The target is a DUF302 domain-containing protein from Rhodocyclales.

Target sequence: MEHRIESSQAQAEICFQFEAFAQRLGFTVLAVHDLGESMLRRGRAFDEAGVVYSLVSWPVVDVLLEHDPALVSCLPWRFAVYTRAGVSWLSFQPLQVPADTPPRLQGLLATVEEKLLQLADGLR

Starting binder, a nanobody numbered sequentially along its chain: QVQLAETGGGLVQPGGARTLSCAASESLDGIEFMGWYRQAPGKPRELVAEIESDGSIYYGDSLKGRFTISRDNAANTVNLQMNNLAPEDTALYYCNAFADRDDQFYLYWGQGTQVTVSS

Predicted starting complex, target first:
Amino acid sequence: MEHRIESSQAQAEICFQFEAFAQRLGFTVLAVHDLGESMLRRGRAFDEAGVVYSLVSWPVVDVLLEHDPALVSCLPWRFAVYTRAGVSWLSFQPLQVPADTPPRLQGLLATVEEKLLQLADGLR
Amino acid sequence: QVQLAETGGGLVQPGGARTLSCAASESLDGIEFMGWYRQAPGKPRELVAEIESDGSIYYGDSLKGRFTISRDNAANTVNLQMNNLAPEDTALYYCNAFADRDDQFYLYWGQGTQVTVSS
């Protein structure tokens, strides 16, 4: 289930803080995709900001891939920081894994989802 | 830095039993789970057993009910009782621990203890 959280901070301020907040919660930022800027470079009129962060927690990735290397196709986590009508938003969804993934790993992923909620809350 | 120390390995006869123990070098505050893995030569490492902080237990598919994991919180140890051992159980057995503390995730591995089942 996707989570969408409104933030009172300007989107640029959220982005300046993002990596530090993510690191405090055990996440590593692997990539930053500025899709809003990309839209403008493509010549499209686009009045909103839209940034997507690719995140991992390496100890969690280690556990998942130890169980099944094919789970690499479900990684990384994605966290969006964007605007809509001038309002800043934070959104992410839990990692999508096969339905037959062991309950112990599903429980671990629920803990990661809680940390992503904490990340969003810290950036509101 | 937490270190995990496995003991109890060695040579055992087919049909025999053995208990492996894993002791942590310091308190494992925030432990979510501890477990045992094994790796036979030329094979990938596989889950043997895992015990969570709430007492939930998971066993690897290949164990056929011969292994039992338990946790002694007072001694800060995790034990693996192995019964009716066969040559296919010959492997390097690793303990691990996964922790969520100080808002960080940690995965710790021991150095492994060899169990050899020989005729």

All structures here are computed, and every binding outcome is predicted from them rather than measured.

Trial 1 combines p.Phe98Met and p.Gln104Arg in the binder's CDR3. Phe98 rests on target Pro59, Val60, Val63 and Leu108, while Gln104 hydrogen-bonds to the backbone of target Gln23 and Arg24. Does the pair hurt or help predicted binding?

Prediction: It helps, and both mutations enter the running best. Met98 touches only target Pro59. Binder Arg104 keeps the hydrogen bonds and also lies against target Arg24, Leu25 and Gly26. Elsewhere, binder Leu47 takes over from Glu50 in packing against target Arg104, and binder Asp103 gains a backbone hydrogen bond to target Lys115. The new arginine's longer reach may contribute, but neither mutation can be credited alone.

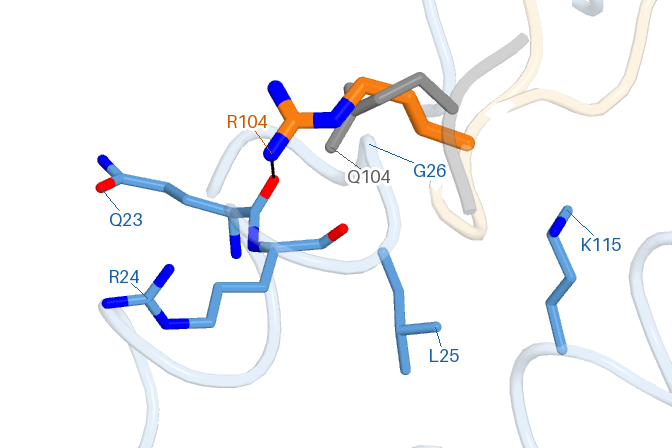
The p.Gln104Arg site, with the old side chain gray, the new one orange, and target Gln23, Arg24, Leu25, Gly26 and Lys115 blue. Throughout, dashed lines are the polar contacts of just the one model drawn; some don't hold up in repeat predictions, and the text doesn't count them.

Trial 2 makes p.Asp103Val in CDR3, where the aspartate touches target Leu25 and shares a backbone hydrogen bond with Lys115. Is predicted binding gained or reduced?

Prediction: Reduced, so the running best stands. Valine keeps both contacts, which leaves the drop unexplained by them. A polar side chain may be more comfortable beside target Arg24 and Lys115.

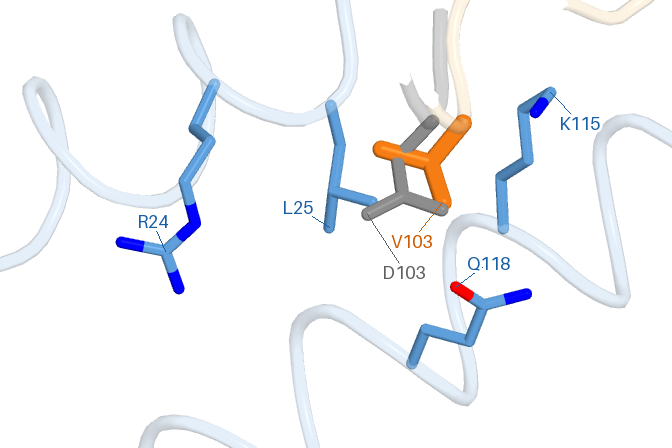
The p.Asp103Val site with target Arg24, Leu25, Lys115 and Gln118.

Trial 3 changes CDR1's Phe33, which only grazes target Val63. Does p.Phe33Ser leave predicted binding intact?

Prediction: No, it impairs it severely, and Phe33 stays. The variant cannot be placed reliably on the target. The ring may support neighboring binder residues in a way that small, polar serine cannot.

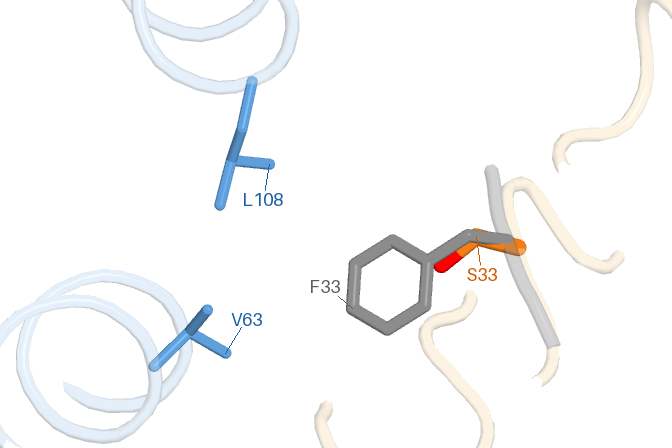
The p.Phe33Ser variant laid onto the earlier pose, with target Val63 and Leu108.

Trial 4 pairs p.Glu50Trp in CDR2 with p.Phe105Thr in CDR3. Glu50 forms a salt bridge with target Arg104, and Phe105 sits against target Pro59, Val60, Thr111, Val112 and Lys115. A colleague expects poorer binding than the running best; does the prediction agree?

Prediction: Yes, far poorer, and the pair is dropped. No dependable bound arrangement emerges. Losing the charge pair or uncovering a largely nonpolar patch could be responsible, but this trial cannot separate them.

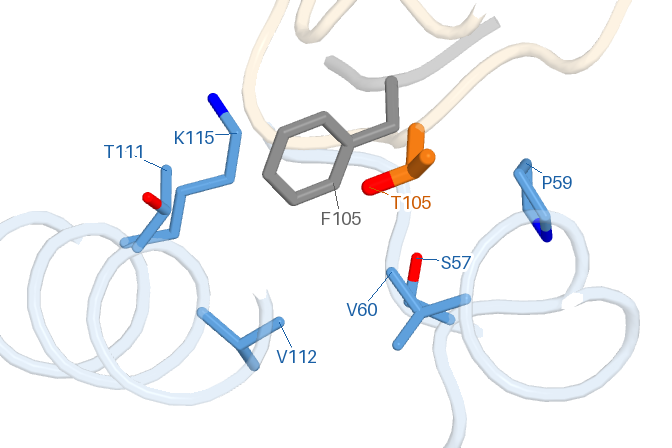
The p.Phe105Thr site, with the variant laid onto the earlier pose beside target Pro59, Val60, Thr111, Val112 and Lys115.

Trial 5 alters CDR3's Asp100, the salt-bridge partner of target Lys115. In deciding what to keep, should we expect p.Asp100Thr to bind worse than the running best?

Prediction: Yes, worse, so Asp100 remains. Threonine makes only glancing contact with Lys115, and the missing charge attraction is the likely cost.

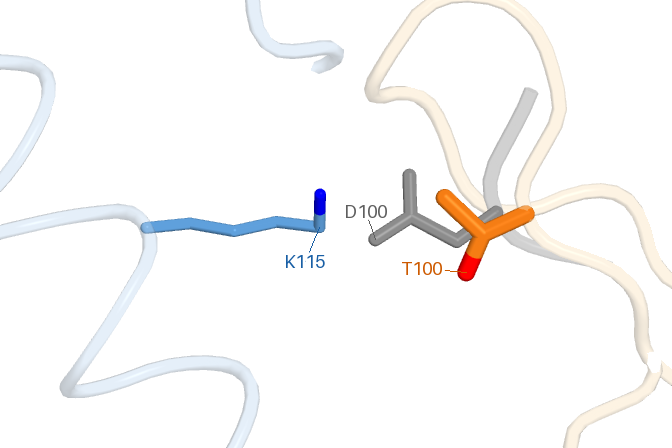
The p.Asp100Thr site with target Lys115.

Trial 6 replaces CDR3's Asp102, which just brushes target Arg24. Does p.Asp102Gly hurt or help modelled binding?

Prediction: It hurts greatly and is set aside. Gly102 scarcely reaches target Lys115, and binder Asp103 loses its contacts with target Leu25 and Lys115. Glycine's flexibility may unsettle the loop that positions this neighbor.

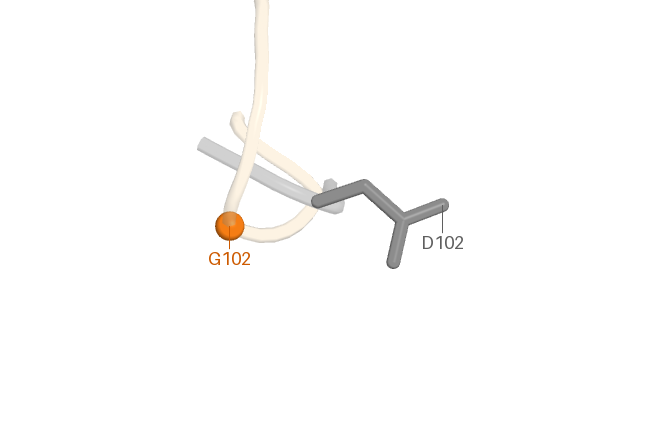
The p.Asp102Gly site, with the old binder laid onto the new pose and no target residue near enough to draw.

Trial 7 makes p.Glu50Trp alone, replacing the CDR2 glutamate that pairs with target Arg104. Is computed binding gained or reduced?

Prediction: Gained, and Trp50 is carried forward. Its ring lies against target Val63 and Arg104, and this broad contact probably outweighs the lost salt bridge. The result also points to p.Phe105Thr as the damaging mutation in trial 4, at least alongside Trp50.

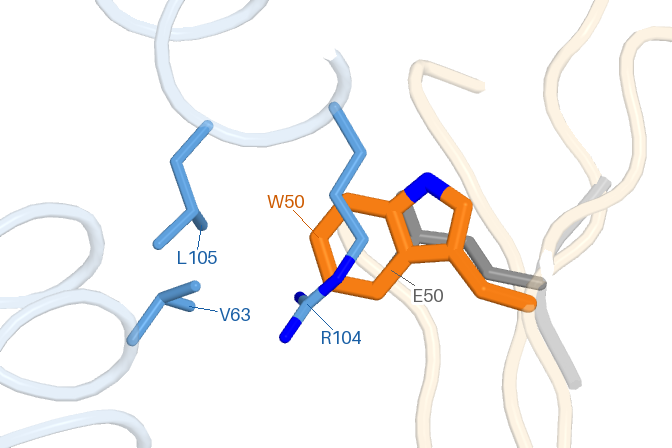
The p.Glu50Trp site with target Val63, Arg104 and Leu105.

Trial 8 joins p.Tyr58Lys in CDR2 with p.Asp103Glu in CDR3. Tyr58 leans on target Arg104, while Asp103 now forms a salt bridge with target Arg24 besides its Leu25 and Lys115 contacts. Does the pair leave predicted binding intact?

Prediction: No, it impairs it badly, and neither is kept. The binder's placement becomes uncertain. Lysine may repel target Arg104, or the longer glutamate may fit poorly; their effects are not separated here.

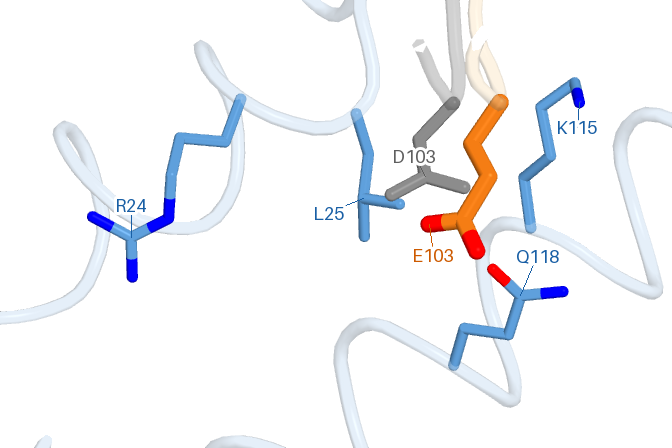
The p.Asp103Glu site with target Arg24, Leu25, Lys115 and Gln118.

Trial 9 shortens CDR1's Glu32, which lightly touches target Thr111. Is a colleague justified in expecting p.Glu32Asp to bind more poorly than the running best?

Prediction: Yes, much more poorly, so Glu32 stays. Aspartate has no consistent target contact. Binder Trp50 gains contact with target Leu105, and binder Glu52 replaces Leu47 against target Arg104. Since the charge is unchanged, reach seems to matter, though so faint an original contact hardly explains so large a loss.

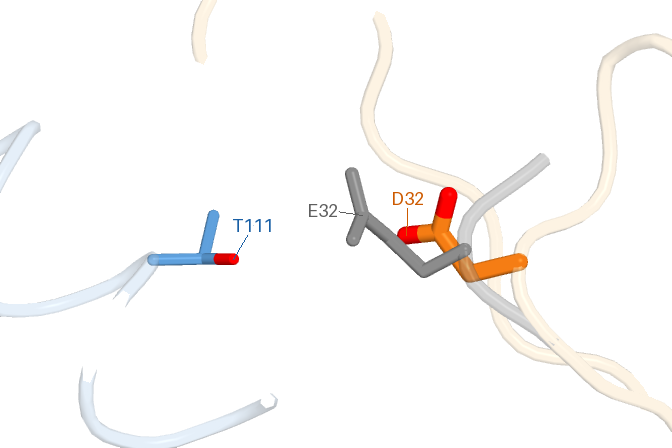
The p.Glu32Asp site with target Thr111.

Trial 10 makes p.Asp103Ser, replacing the CDR3 residue that engages target Arg24, Leu25 and Lys115. As we choose between designs, should we expect this one to bind worse than the running best?

Prediction: No, it should bind better, and it becomes the running best. Serine retains only the backbone hydrogen bond to Lys115, so the contacts do not explain the gain. A small polar residue may suit this loop position better than either charged aspartate or branched, nonpolar valine.

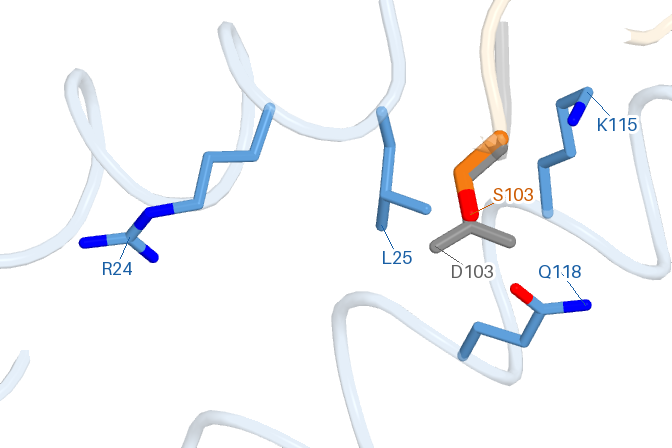
The p.Asp103Ser site with target Arg24, Leu25, Lys115 and Gln118.

Trial 11 changes CDR2's Tyr58, which rests against target Arg104. Does p.Tyr58Arg hurt or help predicted binding?

Prediction: It hurts badly, and Tyr58 is retained. No trustworthy complex is obtained. As with lysine in trial 8, a positive charge facing the target's arginine is a plausible cause.

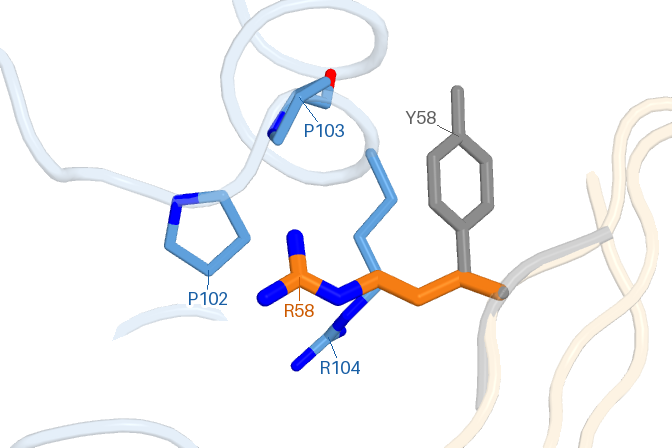
The p.Tyr58Arg variant laid onto the earlier pose, with target Pro102, Pro103 and Arg104.

Trial 12 concerns CDR3's Phe105, now touching target Pro59, Val60, Thr111 and Lys115. Is modelled binding gained or reduced with p.Phe105Leu?

Prediction: Gained, and the mutation is kept. Leucine touches only target Thr111, but binder Glu32 now packs against that threonine and hydrogen-bonds to it. Leucine may let Glu32 settle closer while preserving nonpolar bulk that the threonine of trial 4 lacks.

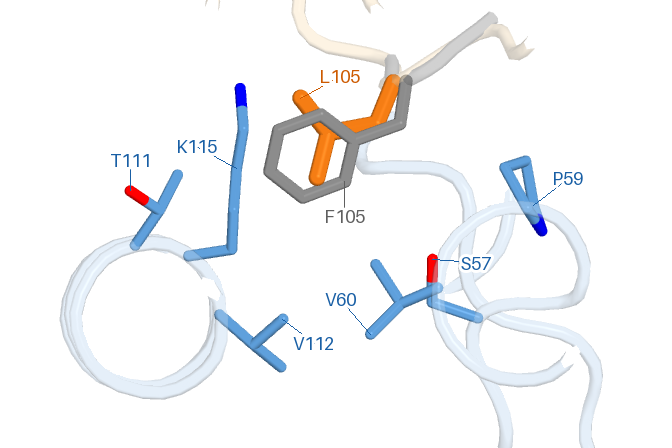
The p.Phe105Leu site with target Pro59, Val60, Thr111, Val112 and Lys115.

Trial 13 makes p.Tyr58Thr in CDR2, where the tyrosine still meets target Arg104. Does it leave predicted binding intact?

Prediction: Yes, essentially untouched, and the running best keeps Tyr58. Threonine also contacts Arg104, suggesting that an aromatic ring is dispensable here and that the trouble with arginine lies in its charge or length.

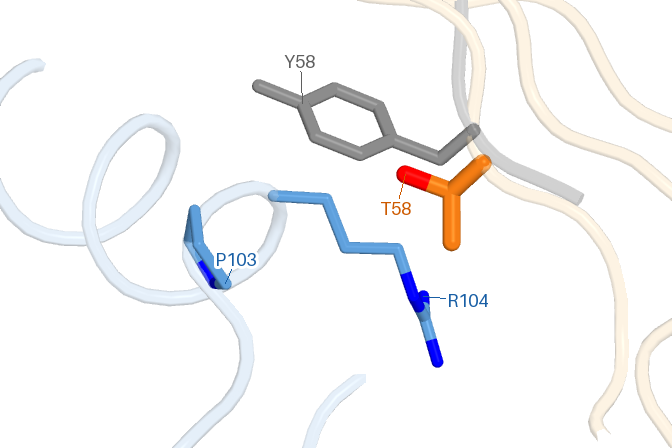
The p.Tyr58Thr site with target Pro103 and Arg104.

Trial 14 replaces CDR1's Phe33, now seated against target Val63. A colleague predicts that p.Phe33Leu binds more poorly than the running best; would you agree?

Prediction: Yes, far more poorly, and it is discarded. Leucine holds no lasting contact with the target. Binder Trp50 picks up target Leu105, but binder Glu32 loses its hold on target Thr111. Together with the serine result, this suggests that the ring's size and shape organize this part of the interface.

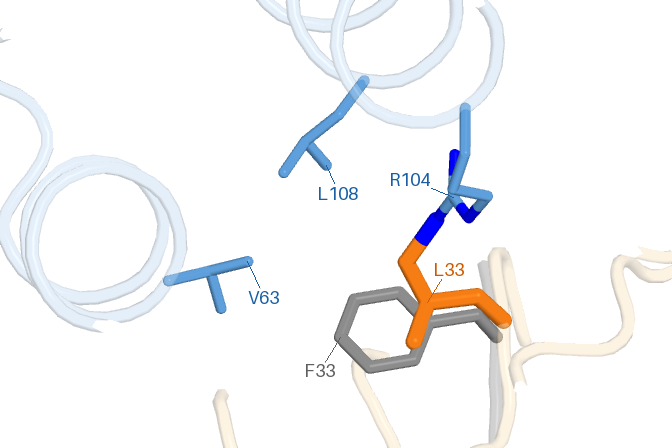
The p.Phe33Leu site with target Val63, Arg104 and Leu108.

Trial 15 changes the binder's Arg104 in CDR3, which hydrogen-bonds to the backbone of target Gln23 and lies along Arg24, Leu25 and Gly26. In weighing whether to keep p.Arg104Tyr, should we expect worse binding than the running best?

Prediction: Yes, far worse, so arginine remains. Tyrosine touches only target Gly26. Binder Leu105 gains contact with target Lys115, while framework Tyr37 parts from target Glu66. The rigid ring probably cannot follow the target backbone as flexible arginine does.

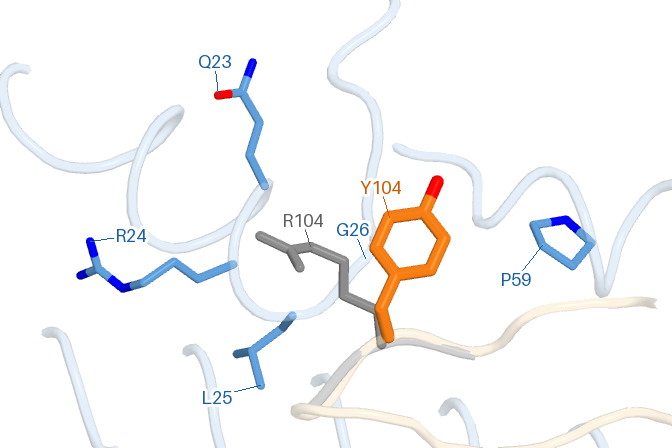
The p.Arg104Tyr site with target Gln23, Arg24, Leu25, Gly26 and Pro59.

Trial 16 restores a starting CDR3 residue with p.Met98Phe. Met98 currently nestles against target Pro59, Val60 and Leu108. Does the mutation hurt or help computed binding?

Prediction: It hurts greatly, and Met98 stays. Phenylalanine keeps those contacts and adds target Val63, yet binder Glu32 loses its hydrogen bond and packing with target Thr111. The stiffer, bulkier side chain may disturb the surrounding fit. This favors methionine in the present design without settling its share in trial 1.

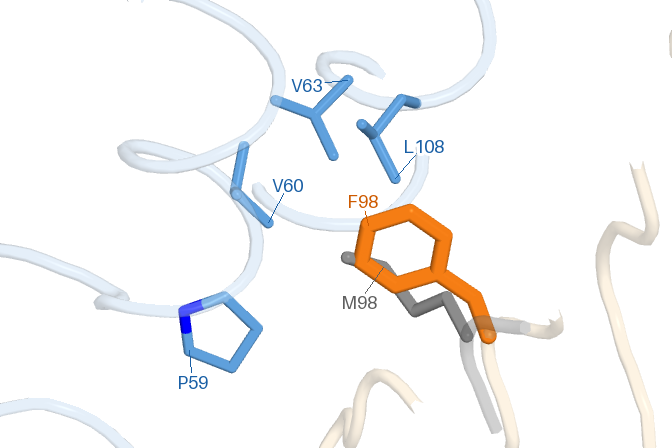
The p.Met98Phe site with target Pro59, Val60, Val63 and Leu108.

The overall best is the design from trial 12, carrying p.Glu50Trp, p.Phe98Met, p.Asp103Ser, p.Gln104Arg and p.Phe105Leu. It is predicted to bind far better than the start, with a confidently modelled interface.

Final sequence: QVQLAETGGGLVQPGGARTLSCAASESLDGIEFMGWYRQAPGKPRELVAWIESDGSIYYGDSLKGRFTISRDNAANTVNLQMNNLAPEDTALYYCNAMADRDSRLYLYWGQGTQVTVSS

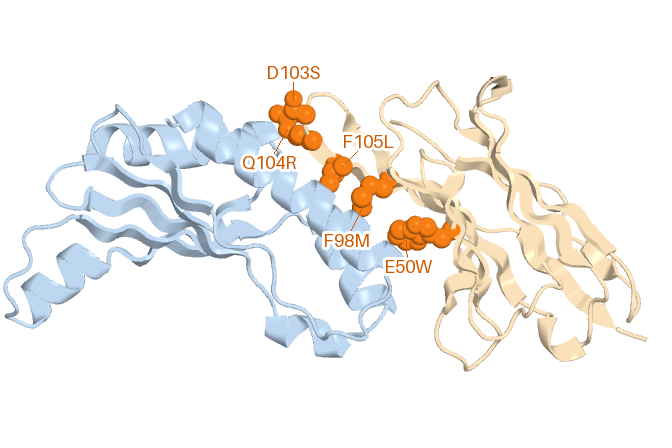
The whole final complex, with the target pale blue, the binder pale orange and the side chains that differ from the start as orange spheres.

The predictions favor well-fitted nonpolar side chains over the target's helical patch of Pro59, Val60, Val63, Leu108 and Thr111. On the binder, that means phenylalanine at 33, flexible methionine at 98 and leucine at 105, with tryptophan at 50 spanning target Val63 and Arg104. Binder position 58 accepts uncharged tyrosine or threonine.

Around that patch, they favor binder Glu32 reaching target Thr111, Asp100 pairing with target Lys115, a small polar serine at 103, and binder Arg104 running along target Gln23 to Gly26. Binder Tyr37 and Arg45 meet target Glu66, and binder Leu47 and Leu107 add packing, though these positions go untested.

The predictions argue against positive charge at binder position 58, shortening Glu32, removing the ring at 33, neutralizing Asp100, glycine at 102, valine at 103, threonine at 105, and the aromatic residues tried at 98 and 104. They also caution against judging a residue only by how much of the target it touches, since its effect on its neighbors may matter more.